# Editing a minibinder against a putative acetyltransferase

The surface we are covering today belongs to a putative acetyltransferase from Desulfovibrionaceae. It spans a helix, neighboring strands and loops, and mixes arginines with hydrophobic side chains.

Here is the target: MDERASPPPEARDAAMGGGEGKPWMVRQADMGEAGDIAALIVLAFGDVARRFDLNAGNCPTHPSLMTRERIERGMELGTTMLLAFDGGTLCGCVGLRRPVEGVSILERLAVAPACRRLGLGRLLVGRACSLAGQVGAEQVEIGIIAKQHELRQWYETLGFRAVRAARFESLPFEVCYLRKAVGAEALG

And here is our 68-residue starting binder: MSEAEFEKVLRKMKEFAKKPPSSDIDDETLRLLRALSPEQKRRLREIAKKKGWLDNRNVAFVLAAALR

In silico complex, binder last:
Amino acid sequence: MDERASPPPEARDAAMGGGEGKPWMVRQADMGEAGDIAALIVLAFGDVARRFDLNAGNCPTHPSLMTRERIERGMELGTTMLLAFDGGTLCGCVGLRRPVEGVSILERLAVAPACRRLGLGRLLVGRACSLAGQVGAEQVEIGIIAKQHELRQWYETLGFRAVRAARFESLPFEVCYLRKAVGAEALG
Amino acid sequence: MSEAEFEKVLRKMKEFAKKPPSSDIDDETLRLLRALSPEQKRRLREIAKKKGWLDNRNVAFVLAAALR
Repeated sequence: MDERASPPPEARDAAMGGGEGKPWMVRQADMGEAGDIAALIVLAFGDVARRFDLNAGNCPTHPSLMTRERIERGMELGTTMLLAFDGGTLCGCVGLRRPVEGVSILERLAVAPACRRLGLGRLLVGRACSLAGQVGAEQVEIGIIAKQHELRQWYETLGFRAVRAARFESLPFEVCYLRKAVGAEALG
Repeated sequence: MSEAEFEKVLRKMKEFAKKPPSSDIDDETLRLLRALSPEQKRRLREIAKKKGWLDNRNVAFVLAAALR
């Protein structure tokens, strides 16, 4: 579930002019990087947590409360974390779960505040979707806070379509789920 | 494992299926899942399918990983 803050004043898609000027180094994480990944996610989701008044009392699973152990558990269970670096500085990440029945969950998309407005979110989602196809997924799914209308529109520009919404007793918000087709047929 | 422990697994998975797909499985539940006999794993898969727990993609993900 991607519960990121609203984009910086310059929308994520509006950073299209920065693509050639900043070559990101993107690679898969290893287990020893779980702490750095957790810290990045906490940093990236701080604004969302403040905006929606999310804390351990009302949303203990929120990414702004991410821990090393939660990242390690996910990787052990089959989540691949992709990391993006600018000159050795970790700027972004995204998680992709191993597909089950053709569907991979995209989660933990995080871009450090200082690295926003450069198209990194689009790059990471694209790389995660490519990986999903390579490992046999037919669909990628993500969940977002339903009230984040701008974020939903952003995912729609990337080829995702809303497929359902849900409320959970443990969350103080409605979740909107979106899916994008991937794989050889979808790319062909 | 005993039938009492299997019932505990069922209760834990029922509650887990109610949570958002972003929820983490706790260490005790994961340990119990991995300790199930082959027959108990089959029974759990059938129960999860019949009860609709697999509609929660997180349950599907965890069971695919843990019952291997």

The binder meets this surface with its second and fourth helices and a loop that includes P20, P21 and D24. Nothing here is measured in a lab: both the structures and the effect of each edit are computed. Each trial is compared with the parent sequence, the best design so far.

## Trial 1: R57->Y/F61->M

In the binder's fourth helix, R57 forms a salt bridge with target E101, hydrogen-bonds to the V100 backbone and rests against V103 and I105. Binder F61 lies on target L77, G78 and R97.

The edited binder is predicted to underperform the parent sequence badly. Y57 keeps hydrophobic contacts but lacks the salt bridge, and M61 leaves target L77 and G78. Either loss could contribute.

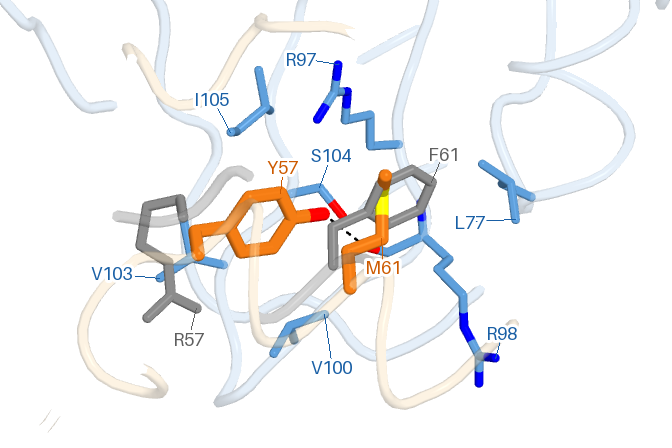
R57->Y/F61->M near target L77, R97 and V100, with old side chains gray, new ones orange and target residues blue. Here and below, any dashes link polar atoms that lie close in one sampled model; the text counts only contacts that most of the models share.

## Trial 2: S22->A/R57->L

Binder loop residue S22 only brushes the target, while R57 has its salt bridge but also sits near the like-charged target R179.

Predicted affinity shows no real departure from the parent sequence, which stays. L57 still touches target V103 and I105, and the backbones of binder residues 22 and 23 now bond to target R97. The salt bridge seems dispensable, or else compensated.

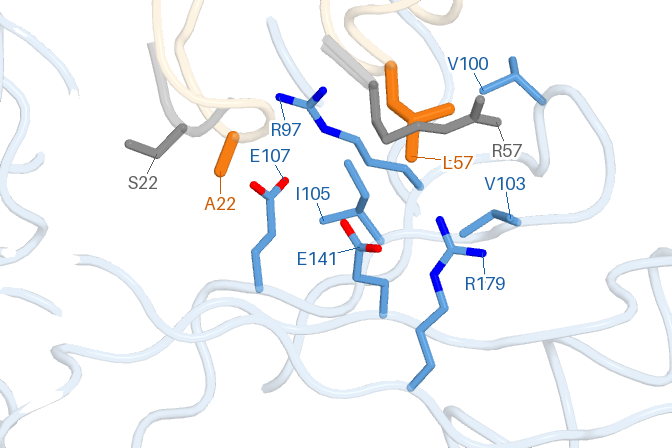
S22->A/R57->L beside target R97, V103 and I105.

## Trial 3: S23->A/N58->A

Binder S23 grazes target T61, and binder N58, in the fourth helix, hydrogen-bonds to target R97.

For this variant, predicted affinity improves, and both edits enter the parent sequence. A58 hardly reaches target R97, which now bonds to the backbones of binder S22 and A23 instead of P21, and forms a salt bridge with binder D24. Perhaps trimming residue 58 frees the arginine for the loop, though we cannot separate the edits.

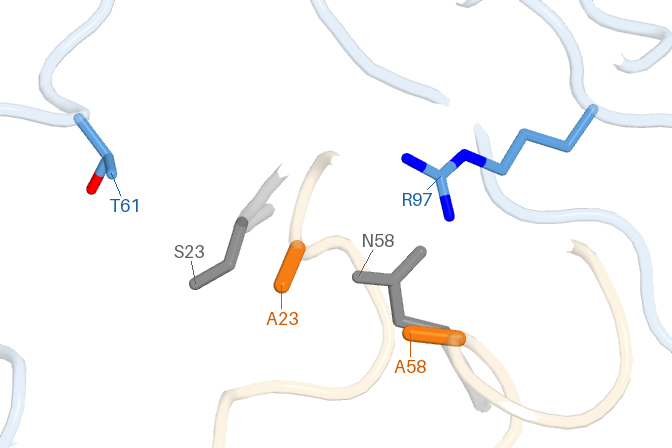
S23->A/N58->A with target T61 and R97.

## Trial 4: K19->R/D24->N

In the binder's loop, K19 skims target F168 and S170, while D24 makes salt bridges with target R70, R97 and R108.

Against the parent sequence, these edits are predicted to leave a far poorer binder. R19 remains peripheral, and N24 offers only hydrogen bonds to target R97 and R108. Removing a negative charge from an arginine cluster is the likelier cause.

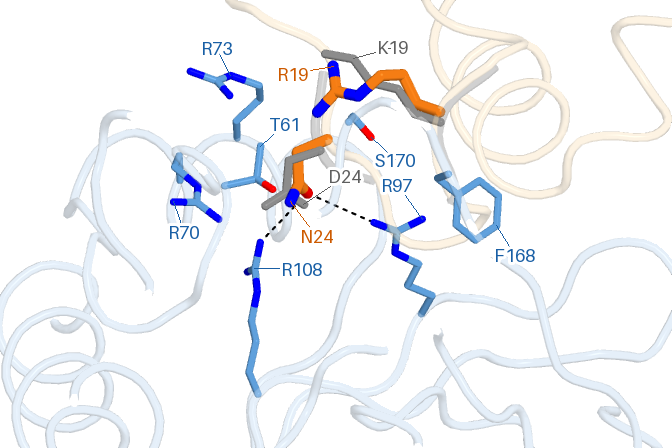
K19->R/D24->N with target R70, R97, R108 and F168.

## Trial 5: F61->M/A64->G

Binder F61 now contacts target L77, G78, R97, R98 and V100, and nearby binder A64 just reaches R98.

The variant is predicted to match the parent sequence, and is set aside. M61 retains target R97 and R98, while G64 has no stable contact. A flexible hydrophobic side chain is apparently tolerable at 61, at least in this setting.

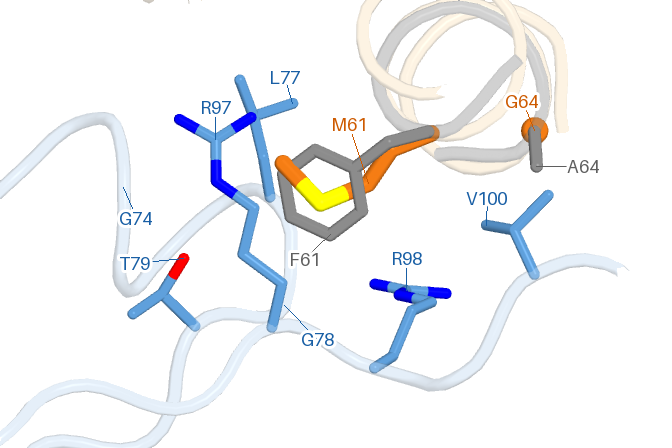
F61->M/A64->G near target L77, R97 and R98.

## Trial 6: I25->Q

Binder loop residue I25 hydrogen-bonds to target R73 through its backbone.

Predicted affinity declines steeply from the parent sequence. Q25 keeps that bond, although binder R57 loses contact with target V100 and I105. The local contacts do not explain the drop; isoleucine may help hold the loop in shape.

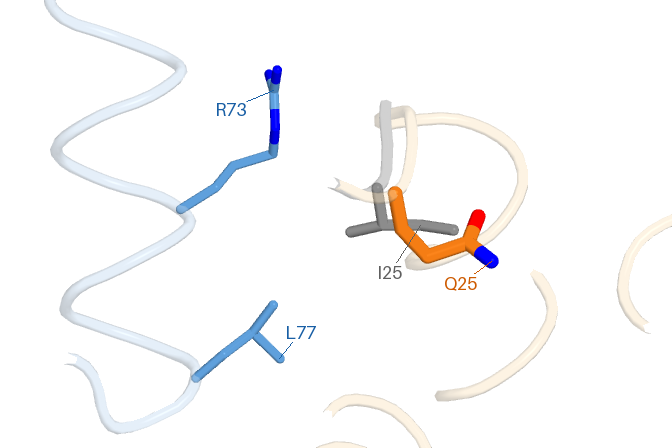
I25->Q beside target R73 and L77.

## Trial 7: K18->F/A60->I

Binder K18, in the first helix, lightly touches target F168, and binder A60, in the fourth, does the same with target V100.

Here the modelled affinity falls sharply. F18 gains nothing, while I60 presses against target V100 and E101, and binder R57 loses target I105. Extra bulk may displace the helix, but either edit could be responsible.

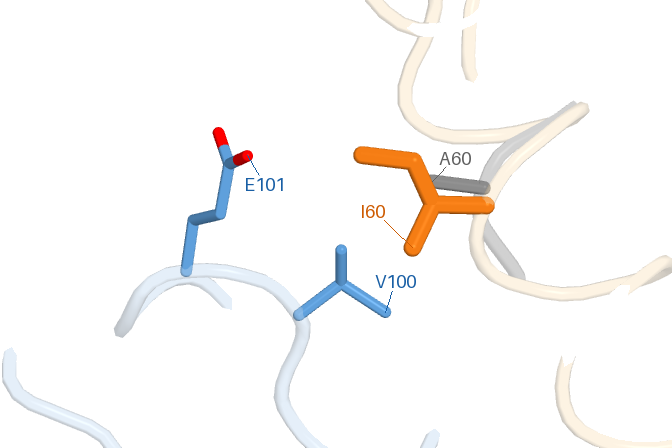
A60->I beside target V100 and E101.

## Trial 8: A58->E

Binder A58 sits at the fringe of target R97.

Relative to the parent sequence, we get a far poorer predicted binder. E58 makes a salt bridge with that arginine, but the backbone bonds from binder S22 and A23 disappear. The glutamate seems to compete with the binder's own loop, so an attractive new contact comes at a price.

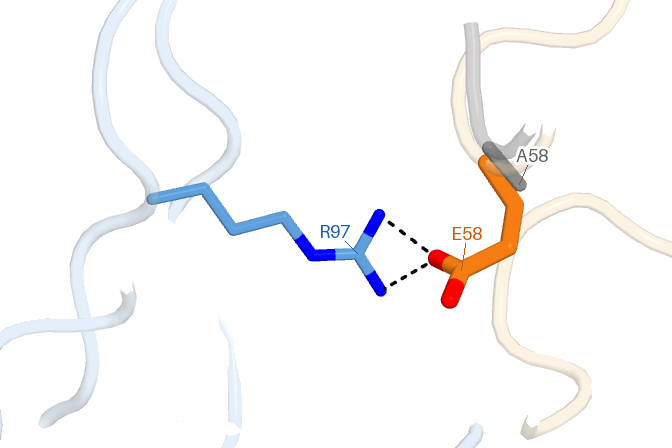
A58->E with target R97.

## Trial 9: D26->K

Binder loop residue D26 makes only glancing contact with target R73.

The edited binder is expected to underperform the parent sequence by a wide margin. K26 is just as peripheral, and binder S22 and R57 both lose target I105. Reversing the charge beside an arginine-rich surface plausibly causes repulsion, even without close contact.

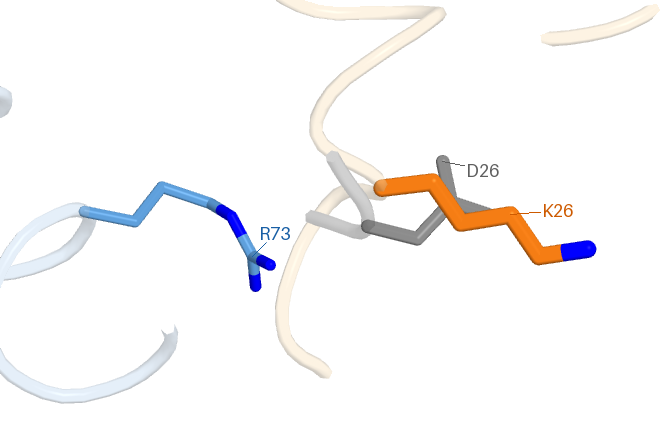
D26->K near target R73.

## Trial 10: R57->P

In the current parent sequence, binder R57 lies against target V100, V103 and I105, close to the positive R164 and R179.

Predicted affinity improves, and P57 is carried forward. The proline only grazes target I105, so added contact is not the explanation. It may relieve repulsion and stiffen this end of the helix. Charge removal alone seems insufficient, since the earlier leucine and tyrosine variants, each with another edit, brought no gain.

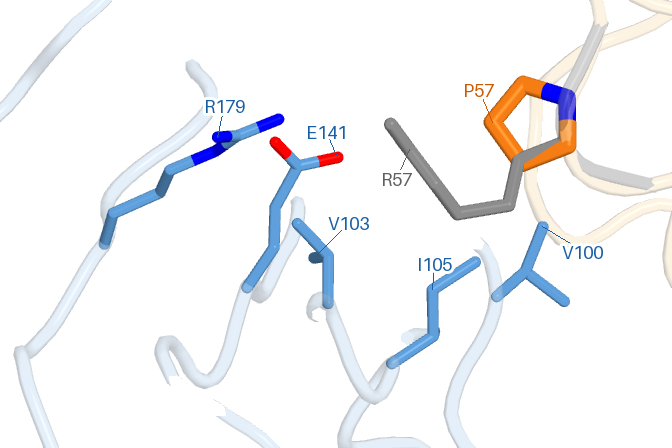
R57->P near target V103, I105 and R179.

## Trial 11: D24->Q/L30->D

Binder D24 pairs with the target's arginine cluster, and L30, in the binder's second helix, rests on target R73 and L77.

For this variant, computed affinity drops heavily. Q24 hydrogen-bonds to target R108 and the R70 backbone without salt bridges, and D30 scarcely meets target R73. Lost charge pairing and lost hydrophobic contact could both matter.

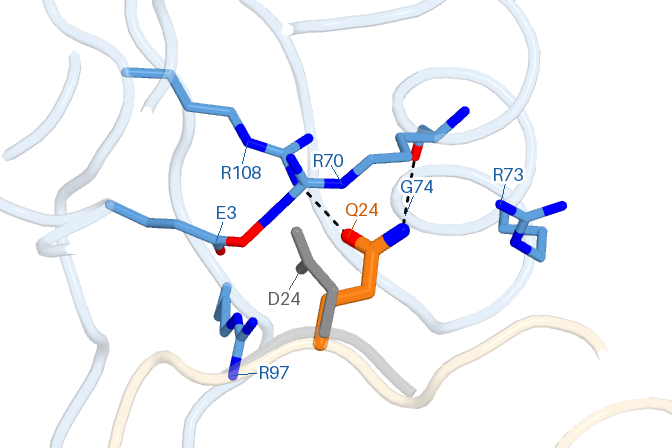
D24->Q among target R70, R97 and R108.

## Trial 12: K8->E/D55->K

Neither K8, in the binder's first helix, nor D55, in a binder loop, has a lasting target contact.

These edits are predicted to leave binding essentially unchanged, and are not kept. The new side chains also stay clear of the target, which probably explains the tolerance, although binder S22 picks up target I105 and the D2 backbone.

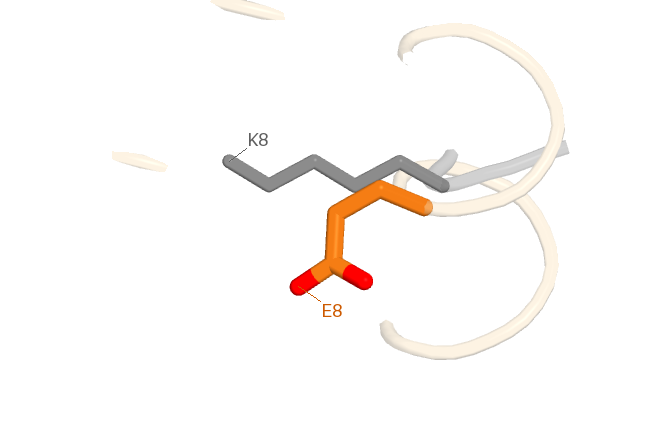
K8->E, with no target residue close enough to draw.

## Trial 13: F61->Y/A65->L

Binder F61 covers target L77, G78, R97 and R98, with a backbone bond to R98. One turn along, binder A65 touches target L77.

The variant is predicted to fall far short of the parent sequence. Y61 bonds to the target L77 backbone but loses G78 and the R98 bond, while L65 extends to target R98. This snug site may not suit a hydroxyl, added bulk, or both.

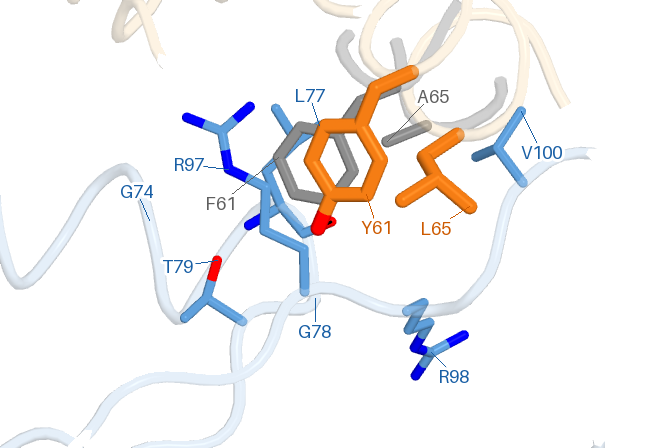
F61->Y/A65->L near target L77, G78 and R98.

## Trial 14: S22->D

Binder S22 bonds to target R97 through its backbone.

Predicted affinity is level with the parent sequence, so serine stays. D22 preserves the bond and touches target I105, but approaches the negative E107. A backbone interaction can plausibly accommodate several side chains, as the earlier alanine also suggests.

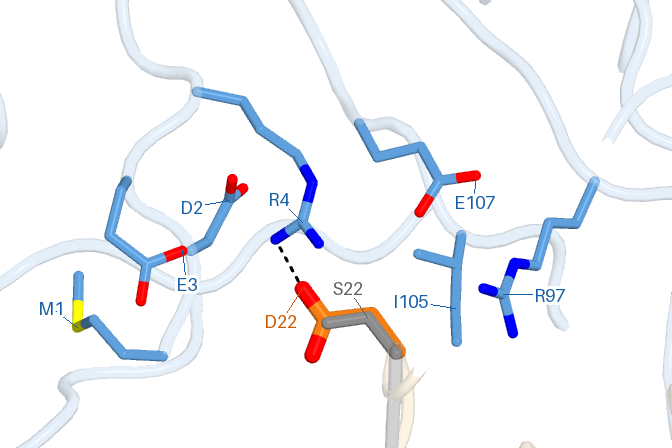
S22->D with target R97, I105 and E107.

## Trial 15: A58->Y/F61->Y

Binder A58 has little contact with target R97, while binder F61 occupies the patch around target L77 and G78.

With these edits, modelled affinity declines severely. Y61 gains hydrogen bonds to target L77 and T79, and Y58 leans on target R97, which loses its bonds to binder S22, A23 and D24. As with glutamate, a larger residue at 58 may dislodge the loop, though Y61 could share the blame.

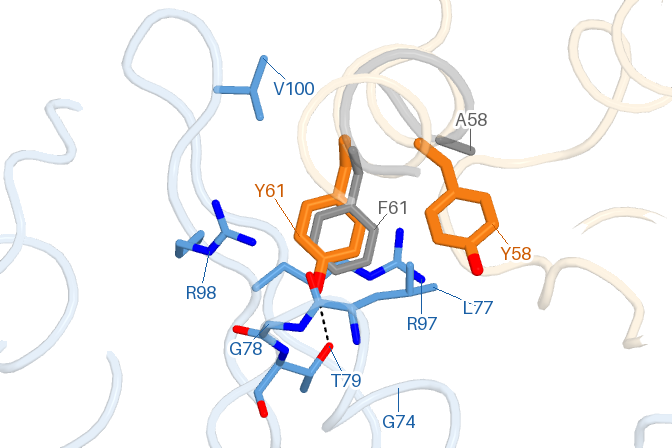
A58->Y/F61->Y with target L77, T79 and R97.

## Trial 16: K50->R

K50, in the binder's third helix, has no persistent target contact.

The edit is predicted to leave an equivalent binder, and is not adopted. R50 also stays off the interface, while binder S22 gains contact with target I105. Conserving charge away from the target probably disturbs little.

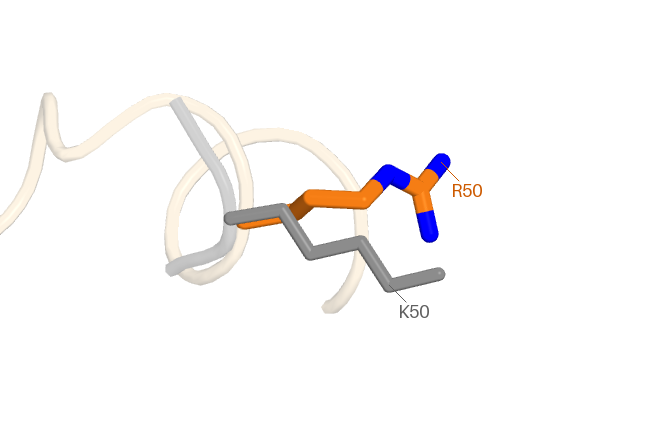
K50->R, with no target residue near enough to show.

## What this target wants from a binder

The best design carries S23->A/R57->P/N58->A. It is predicted to bind far better than the start, with a confidently modelled interface.

Here is its sequence: MSEAEFEKVLRKMKEFAKKPPSADIDDETLRLLRALSPEQKRRLREIAKKKGWLDNPAVAFVLAAALR

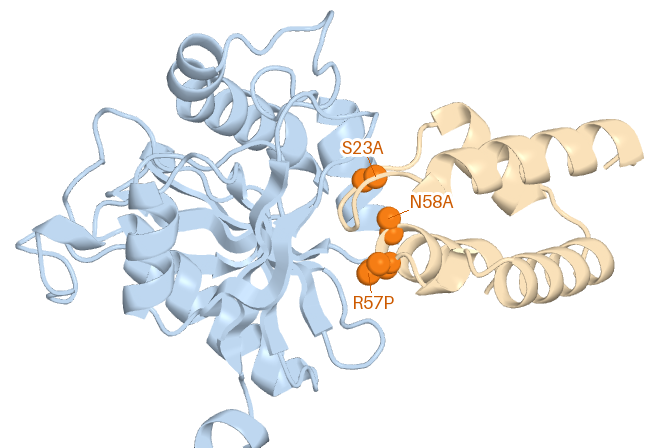
The final complex, with the target pale blue, the binder pale orange and side chains that differ from the start as orange spheres.

The predictions favor a binder loop that engages the target's arginines. Binder residues 22 and 23 offer their backbones to target R97, and aspartate at 24 pairs with target R70, R97 and R108. They also favor retaining binder I25 and D26, a small alanine at 58, and proline at 57.

Hydrophobic contacts surround this center. Binder P20 and P21 meet target F168, while binder L30, F61 and A65 cover target L77, with methionine apparently tolerable at 61. Binder D27 and R34 pair with target R73 and E76, respectively, although those residues, like P20 and P21, go unedited here.

The predictions argue against glutamine at binder position 25, lysine at 26 and glutamate at 58. On evidence from paired edits, they also discourage neutralizing 24, charging 30, placing tyrosine at 58 or 61, and enlarging 60 or 65. Above all, they favor leaving target R97 free to meet the binder's loop.